Scientist: The target is glutamyl-tRNA amidotransferase from the Terrabacteria group.

Target sequence: MALTDMILSDMTKAMKNQEKFELSVLRMLKSALQMEKINLKHDLSDEEAMVVIKRQVKQRKDSINEYEKYGKTSEVENLNNEISILSKYLPEEISEDQINAALDDIFAELKPESMKDMGRVMKEATSRLGAGADGSLLSQLVRNRLNK

Starting minibinder: SMRRALQLYFALENLFIEPIADLLEEYPSPESRELFLSIYEKIEKVDEEYIEKLAQTGDLAVLREGIEAMLEVTADVPEFEDVRRRVRSLMNQ

Structure prediction before any mutation:
């Protein structure tokens, strides 16, 4: 079942169960997904949908940082609840320690020698770690190892 | 702009969707639930037809057609009379 289908199904369940807050959050997500589908001119893959969801989460985390500066605790609580609902559709975040553990194994197996091997290493790391790994952090850690 | 037209579409659509959960809670009979859930489903079908057309054209006439379809979906439902009145007022601005 595609991620977008699951989100629509959860919206219907929220409506049926009068979960007004969850429904409101999922409707904002649906709107964002539809905007992205229009921009890309095709149905979203699960990976493309996750990019949209991650963006929605990041926007709310940025807003929390601002509201915390001004003691807006009620607004922060609401944003954290929205993030919790959105994060249901994302894999758990993979820590730097978990990334490094996977890279230890990959480097022992592939024995890459230089930045020429960057593509090979990144392909294997992404395959093992999946969408939960921060791509920027992963590529930085890989690059650091290759440039020893 | 196309982005602003879509934002306006979603804002107006929300006026129809937002009260549905309250109505389901207020009128729990199976008959009322079937009615209000069918309205929700019909509005989602309007979205399927009109959001893509609006994105392709950026035309506020397409926006009006989509919102008119929602007015028609709710036309015989008294609980939506205030929503319909408010939407018509906003559309005449």
């Amino acid at each position: 079942m595609a991620l977008t289908d699951m989100i629509l199904s959860d919206m219907t369940k929220a409506m049926k169960n009068q979960e007004k807050f969850e429904l409101s959050v999922l409707r904002m997500l649906k709107s964002a997904l539809q905007m992205e589908k229009i921009n890309l001119k095709h149905d979203l893959s699960d990976e493309e949908a996750m990019v949209v969801i991650k963006r929605q989460v990041k926007q709310r985390k940025d807003s929390i940082n601002e509201y915390e500066k001004y003691g807006k605790t009620s607004e922060v609580e609401n944003l954290n609840n929205e993030i919790s609902i959105l994060s249901k559709y994302l894999p758990e975040e993979i820590s730097e320690d978990q990334i490094n553990a996977a890279l230890d194994d990959i480097f022992a197996e592939l024995k890459p020698e230089s930045m020429k091997d960057m593509g090979r290493v990144m392909k294997e790391a992404t395959s093992r770690l999946g969408a939960g790994a921060d791509g920027s952090l992963l590529s930085q850690l890989v690059r650091n190892r290759l440039n020893k | 702009s196309m982005r602003r037209a879509l934002q306006l579409y979603f804002a107006l659509e929300n006026l129809f969707i937002e009260p549905i959960a309250d109505l389901l809670e207020e009128y729990p009979s199976p008959e009322s639930r079937e009615l209000f859930l069918s309205i929700y489903e019909k509005i989602e079908k309007v979205d399927e037809e009109y959001i893509e057309k609006l994105a392709q054209t950026g035309d506020l006439a397409v926006l009006r057609e989509g919102i008119e379809a929602m007015l028609e979906v709710t036309a015989d439902v008294p609980e939506f009379e205030d929503v319909r009145r408010r939407v018509r007022s906003l559309m005449n601005q």

All structures and effects on binding here are computed, not measured.

What does L24K do, given that the binder's Leu24, in helix 1, rests against target Met15 and Gln18?

Colleague: The mutant is far less likely to bind, by the model. Lys24 only grazes target Gln18, and binder Ala21 leaves target Lys20, although binder Leu37 and Glu44 gain contacts. A charged side chain probably makes a poor cover for the target's nonpolar Met15.

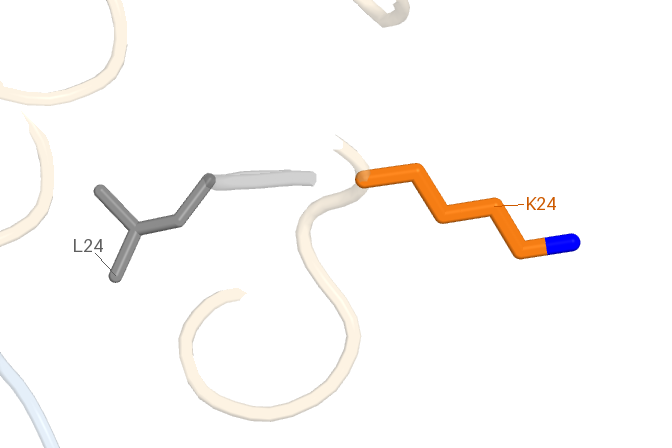
L24K, with the old binder laid onto the new pose, shows the old side chain in gray and the new in orange; target residues, blue in other close-ups, are too distant to draw. Dashes in these pictures mark polar contacts in a single prediction; the text counts only contacts that most of the models share.

Scientist: In helix 2, binder Arg33 hydrogen-bonds to the backbone of target Lys16. What about R33A?

Colleague: It is expected to be a weaker binder than the incumbent, our starting design. Ala33 makes no lasting contact with the target, so the missing hydrogen bond is the likely cost.

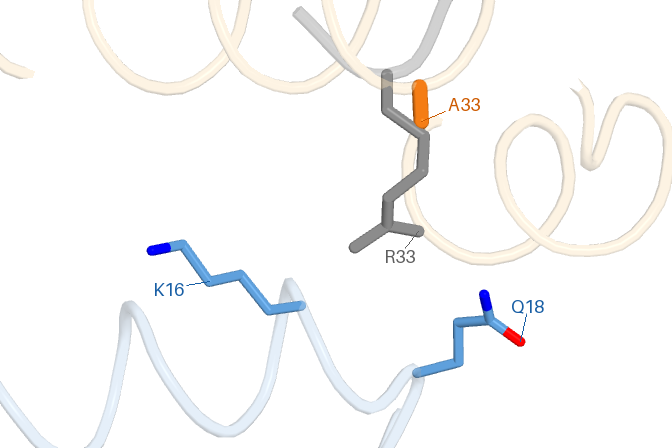
R33A is shown with target Lys16 and Gln18.

Scientist: And I51V, where the binder's helix 2 touches target Gln34?

Colleague: Predicted binding is about the same, so the incumbent stays. Val51 still meets that glutamine, while binder Ala21 gains a contact with target Gln18 and binder Glu44 a salt bridge with target Arg27. A smaller nonpolar residue seems sufficient.

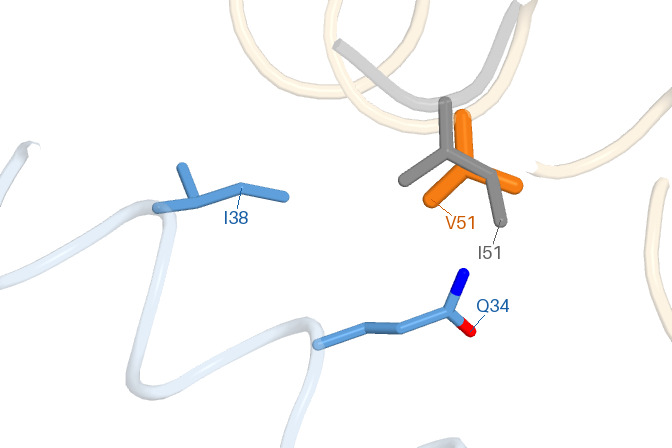
I51V is shown with target Gln34 and Ile38.

Scientist: Binder Leu37, also in helix 2, lies against target Lys16. How does L37V fare?

Colleague: By the model, it is less likely to bind. Val37 still touches that lysine, so the contacts don't explain the drop. Valine's shorter reach or lower helix propensity may contribute.

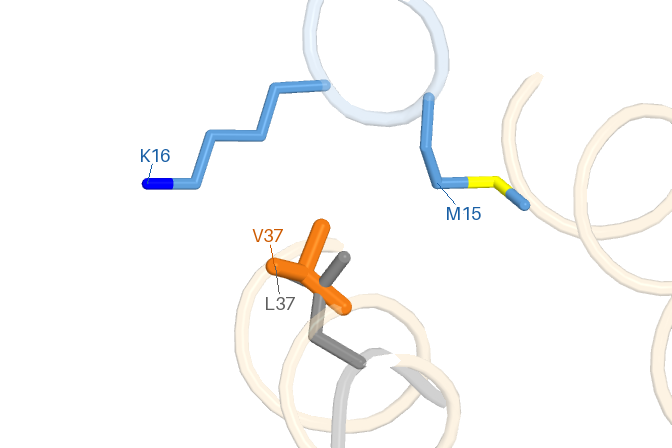
L37V appears beside target Met15 and Lys16.

Scientist: What if R3M, L37M, Y40R and I51F come together? Binder Arg3, in helix 1, touches target Met35. In the binder's helix 2, Leu37 meets target Lys16, Tyr40 target Thr12 and Met15, and Ile51 target Gln34.

Colleague: That mutant is expected to be a much weaker binder. The model cannot place it reliably on the target, and no single mutation can be blamed.

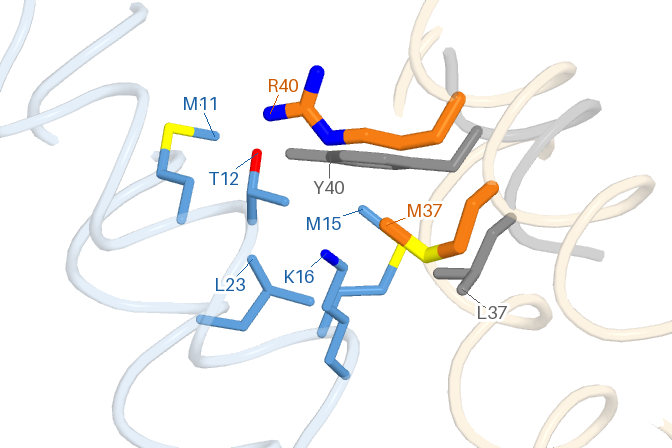
Y40R and L37M are shown with target Met11, Thr12, Met15, Lys16 and Leu23.

Scientist: What about Y40V alone, replacing the ring that sits against target Thr12 and Met15?

Colleague: Binding becomes far less likely, by the model, and no dependable arrangement of the complex emerges. Valine is probably too small to cover the surface that tyrosine does.

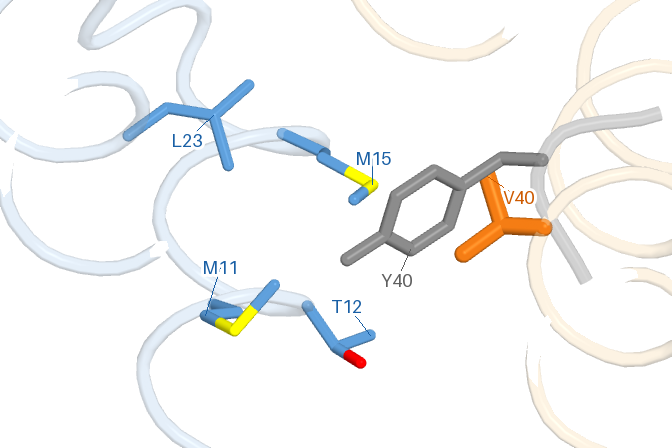
Y40V is shown with target Met11, Thr12, Met15 and Leu23.

Scientist: Binder Ile17, in helix 1, leans on target Arg27. What happens with I17S?

Colleague: This mutant is expected to be a stronger binder and becomes the incumbent. Ser17 hydrogen-bonds to target Arg27, which also gains a salt bridge with binder Glu44, and binder Asp47 hydrogen-bonds to target Gln34. These polar links plausibly outweigh binder Ala55 leaving target Ile38 and binder Glu52 nearing the similarly charged target Asp43.

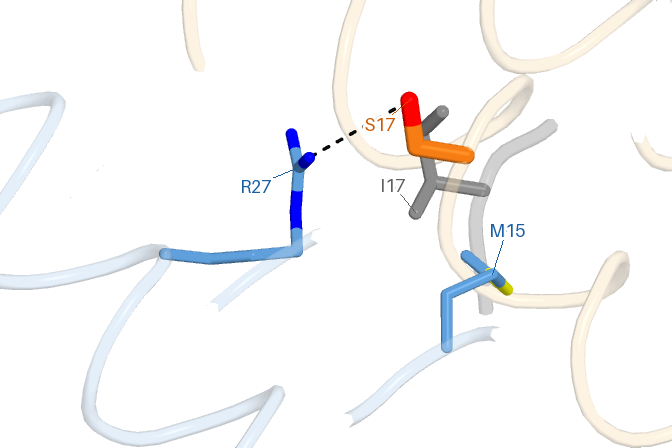
I17S appears with target Met15 and Arg27.

Scientist: With Ser17 in place, binder Glu44 in helix 2 forms salt bridges with target Arg27 and Lys30. What does E44Q do?

Colleague: The model makes it far less likely to bind. Gln44 hydrogen-bonds to the lysine, but the salt bridges vanish. Contacts shift elsewhere too, with losses at target Thr12 and Gln34 and gains at Met35 and Ile38. The neutral amide apparently offers too little in exchange for the charge.

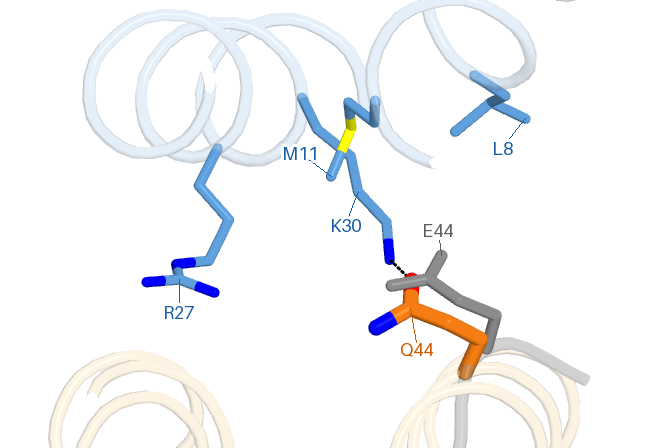
E44Q is shown with target Leu8, Met11, Arg27 and Lys30.

Scientist: And E44D, replacing that same salt-bridging glutamate?

Colleague: It is expected to be a much weaker binder, with no trustworthy placement on the target. Charge alone seems insufficient, and aspartate, one carbon shorter, may lack the reach.

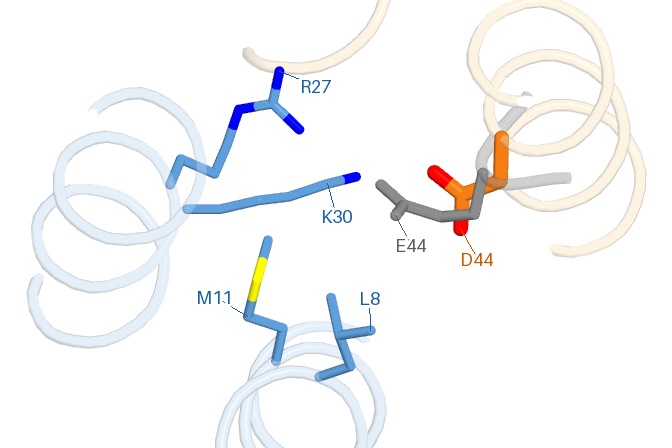
E44D is shown with target Leu8, Met11, Arg27 and Lys30.

Scientist: Back at binder Leu24, against target Met15 and Gln18, how does L24I compare?

Colleague: It is about as likely to bind as the incumbent, by the model, and isn't kept. Ile24 holds target Met15 but loses Gln18, and binder Tyr40 loses target Thr12. Together with L24K, this suggests that nonpolar contact with the methionine matters most here.

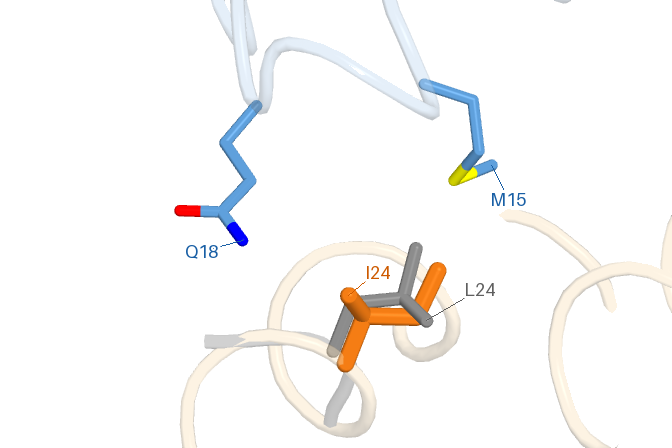
L24I appears beside target Met15 and Gln18.

Scientist: Binder Ile51 now touches target Gln34 and Ile38. What comes of I51K?

Colleague: A much weaker binder is expected. Lys51 keeps the contact with target Gln34 but not Ile38, and binder Phe10 loses target Gln34. Since valine is tolerated in the starting design, the trouble may be a charge beside this partly nonpolar patch.

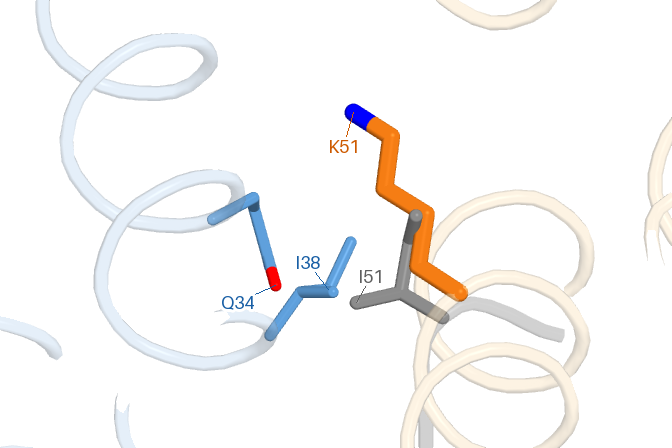
I51K is shown with target Gln34 and Ile38.

Scientist: Further along helix 2, binder Leu54 also meets target Ile38. What about L54I?

Colleague: By the model, that is far less likely to bind. Ile54 has no stable contact, and the binder loses Tyr40's contact with target Thr12 and Asp47's bond to target Gln34, despite some new packing elsewhere. Branching next to the backbone may fit badly and shift the helix.

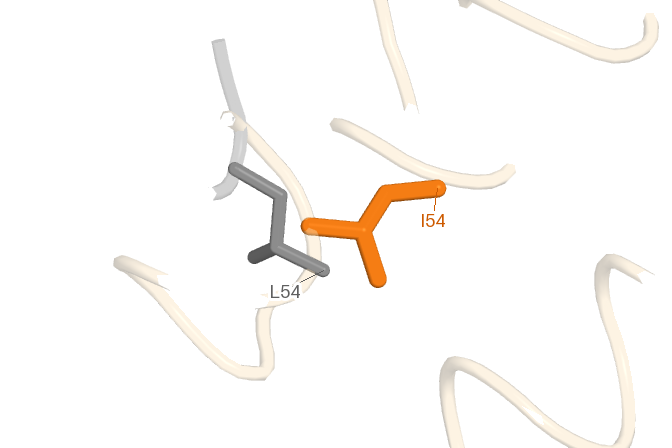
L54I is shown with the old binder laid onto the new pose and no target residue near enough to draw.

Scientist: And L54Y, at the same contact with target Ile38?

Colleague: Expected binding is essentially unchanged, so leucine stays. Tyr54 reaches target Ile38, which gains binder Ala55 as a neighbour and loses binder Met2. A larger side chain seems acceptable if it preserves the contact.

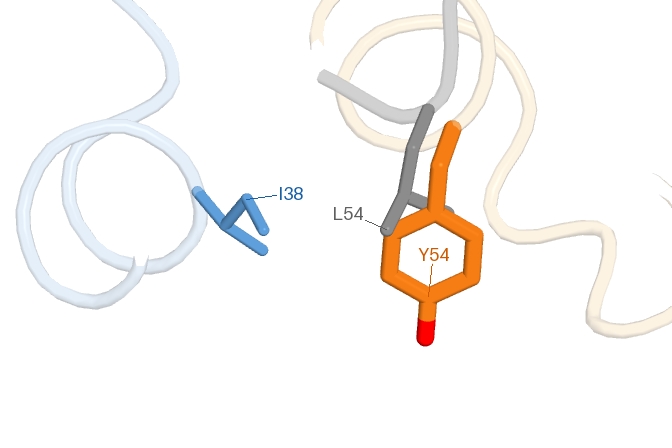
L54Y appears with target Ile38.

Scientist: Binder Asp22, in helix 1, forms a salt bridge with target Lys20. How does D22Q fare?

Colleague: It is expected to be a far weaker binder, and the model finds no convincing way to seat it. Glutamine has no charge to pair with the lysine, which suggests that the salt bridge helps position the binder.

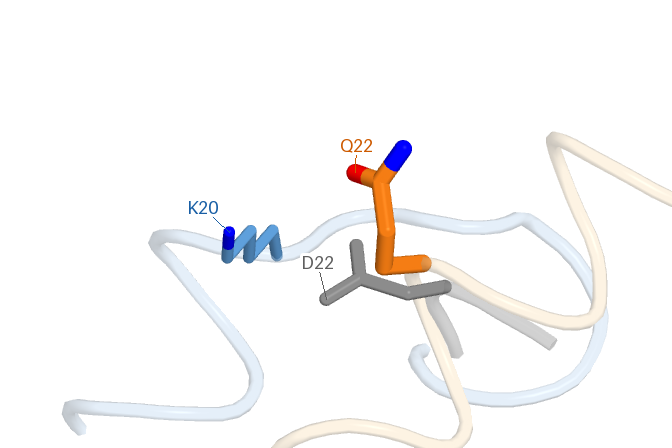
D22Q is shown with target Lys20.

Scientist: Binder Phe10, in helix 1, lies against target Ser31 and Gln34. What does F10Q do?

Colleague: The mutant is more likely to bind, by the model, so Gln10 joins Ser17 in the incumbent. Gln10 still rests on target Ser31, and now hydrogen-bonds to its backbone and to target Gln34. Binder Arg3 also regains target Met35. An amide probably suits this polar spot because it supplies bonds that a phenyl ring cannot.

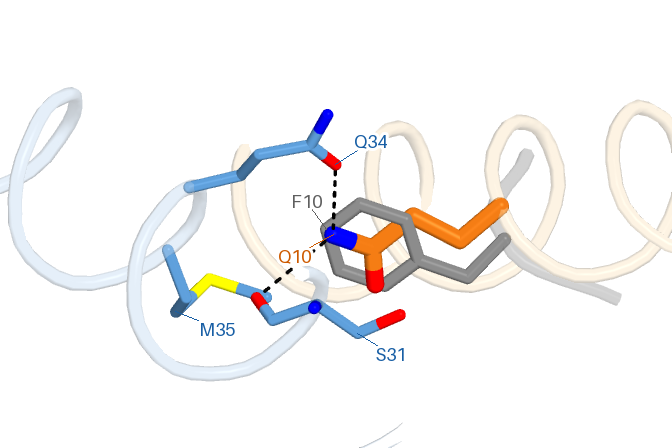
F10Q is shown with target Ser31, Gln34 and Met35.

Scientist: What about L37F, where the binder's leucine touches target Lys16?

Colleague: The model sees little difference in how likely it is to bind, and the incumbent stands. Phe37 spreads across target Thr12, Met15 and Lys16. The contacts don't explain why that wider coverage brings no gain.

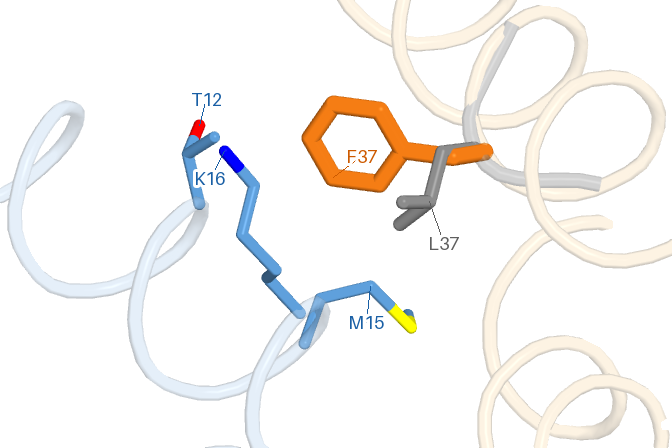
L37F appears with target Thr12, Met15 and Lys16.

Scientist: Suppose E13T, N14W, S17I and E44M come together. In the binder's helix 1, Glu13 forms a salt bridge with target Arg27, Asn14 hydrogen-bonds to it, and Ser17 now only brushes it and target Met15. Binder Glu44 pairs with target Arg27 and Lys30.

Colleague: The combination is expected to be a stronger binder and becomes the incumbent. Trp14 lies across target Leu23, Ser24 and Arg27, and Met44 nestles against target Met11 and Lys30. Thr13 has no persistent contact, and Ile17 just skims target Met15. Broader nonpolar packing may compensate for the lost polar links, though no mutation can be credited alone.

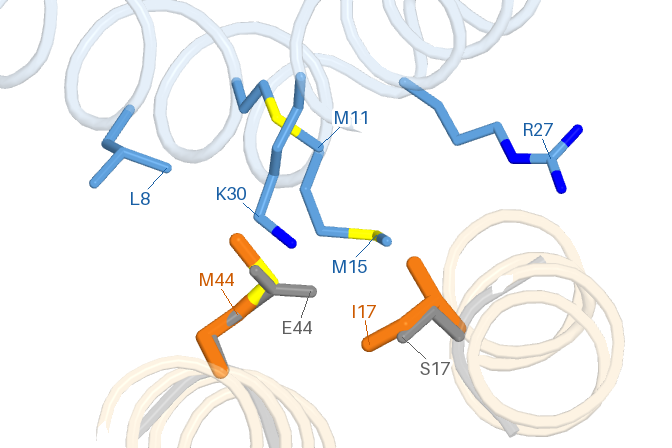
E44M and S17I are shown with target Leu8, Met11, Met15, Arg27 and Lys30.

Scientist: Which design comes out best overall?

Colleague: That incumbent, with this sequence: SMRRALQLYQALTWLFIEPIADLLEEYPSPESRELFLSIYEKIMKVDEEYIEKLAQTGDLAVLREGIEAMLEVTADVPEFEDVRRRVRSLMNQ

It carries F10Q, E13T, N14W and E44M, with position 17 back to isoleucine. Its interface is modelled with confidence, and it is expected to be a much stronger binder than the starting design.

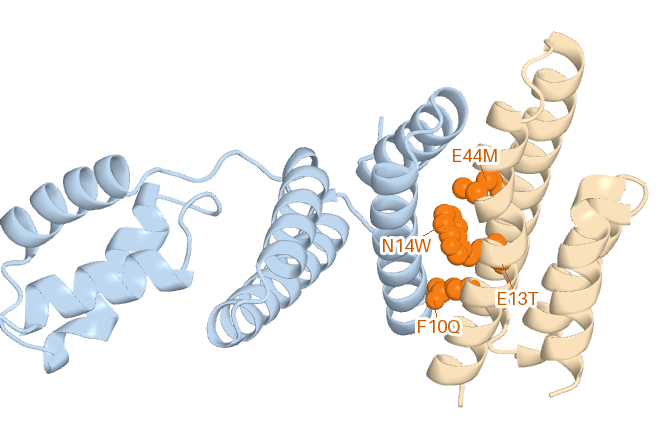
The whole final complex shows the target in pale blue and the binder in pale orange, with side chains that differ from the start as orange spheres.

Scientist: So what does this target want from a binder?

Colleague: The predictions favor two helices that combine nonpolar packing with well-placed polar groups. Around target Met15 and Lys16, they favor leucine or isoleucine at binder position 24, leucine or phenylalanine at 37, and tyrosine at 40. Near target Gln34 and Ile38, they favor isoleucine or valine at binder position 51 and leucine or tyrosine at 54.

The preferred polar links join binder Gln10 to target Ser31 and Gln34, binder Asp22 to target Lys20, and binder Arg33 to the backbone of target Lys16. Around target Arg27 and Lys30, binder Ser17 with Glu44 is one option, but binder Trp14 and Met44, together with Thr13 and Ile17, are predicted to do better as a set. Position 44 seems to need reach plus either negative charge or nonpolar packing.

In the binder, the predictions argue against lysine at 24 or 51, valine at 37 or 40, isoleucine at 54, alanine at 33, glutamine at 22, and glutamine or aspartate at 44.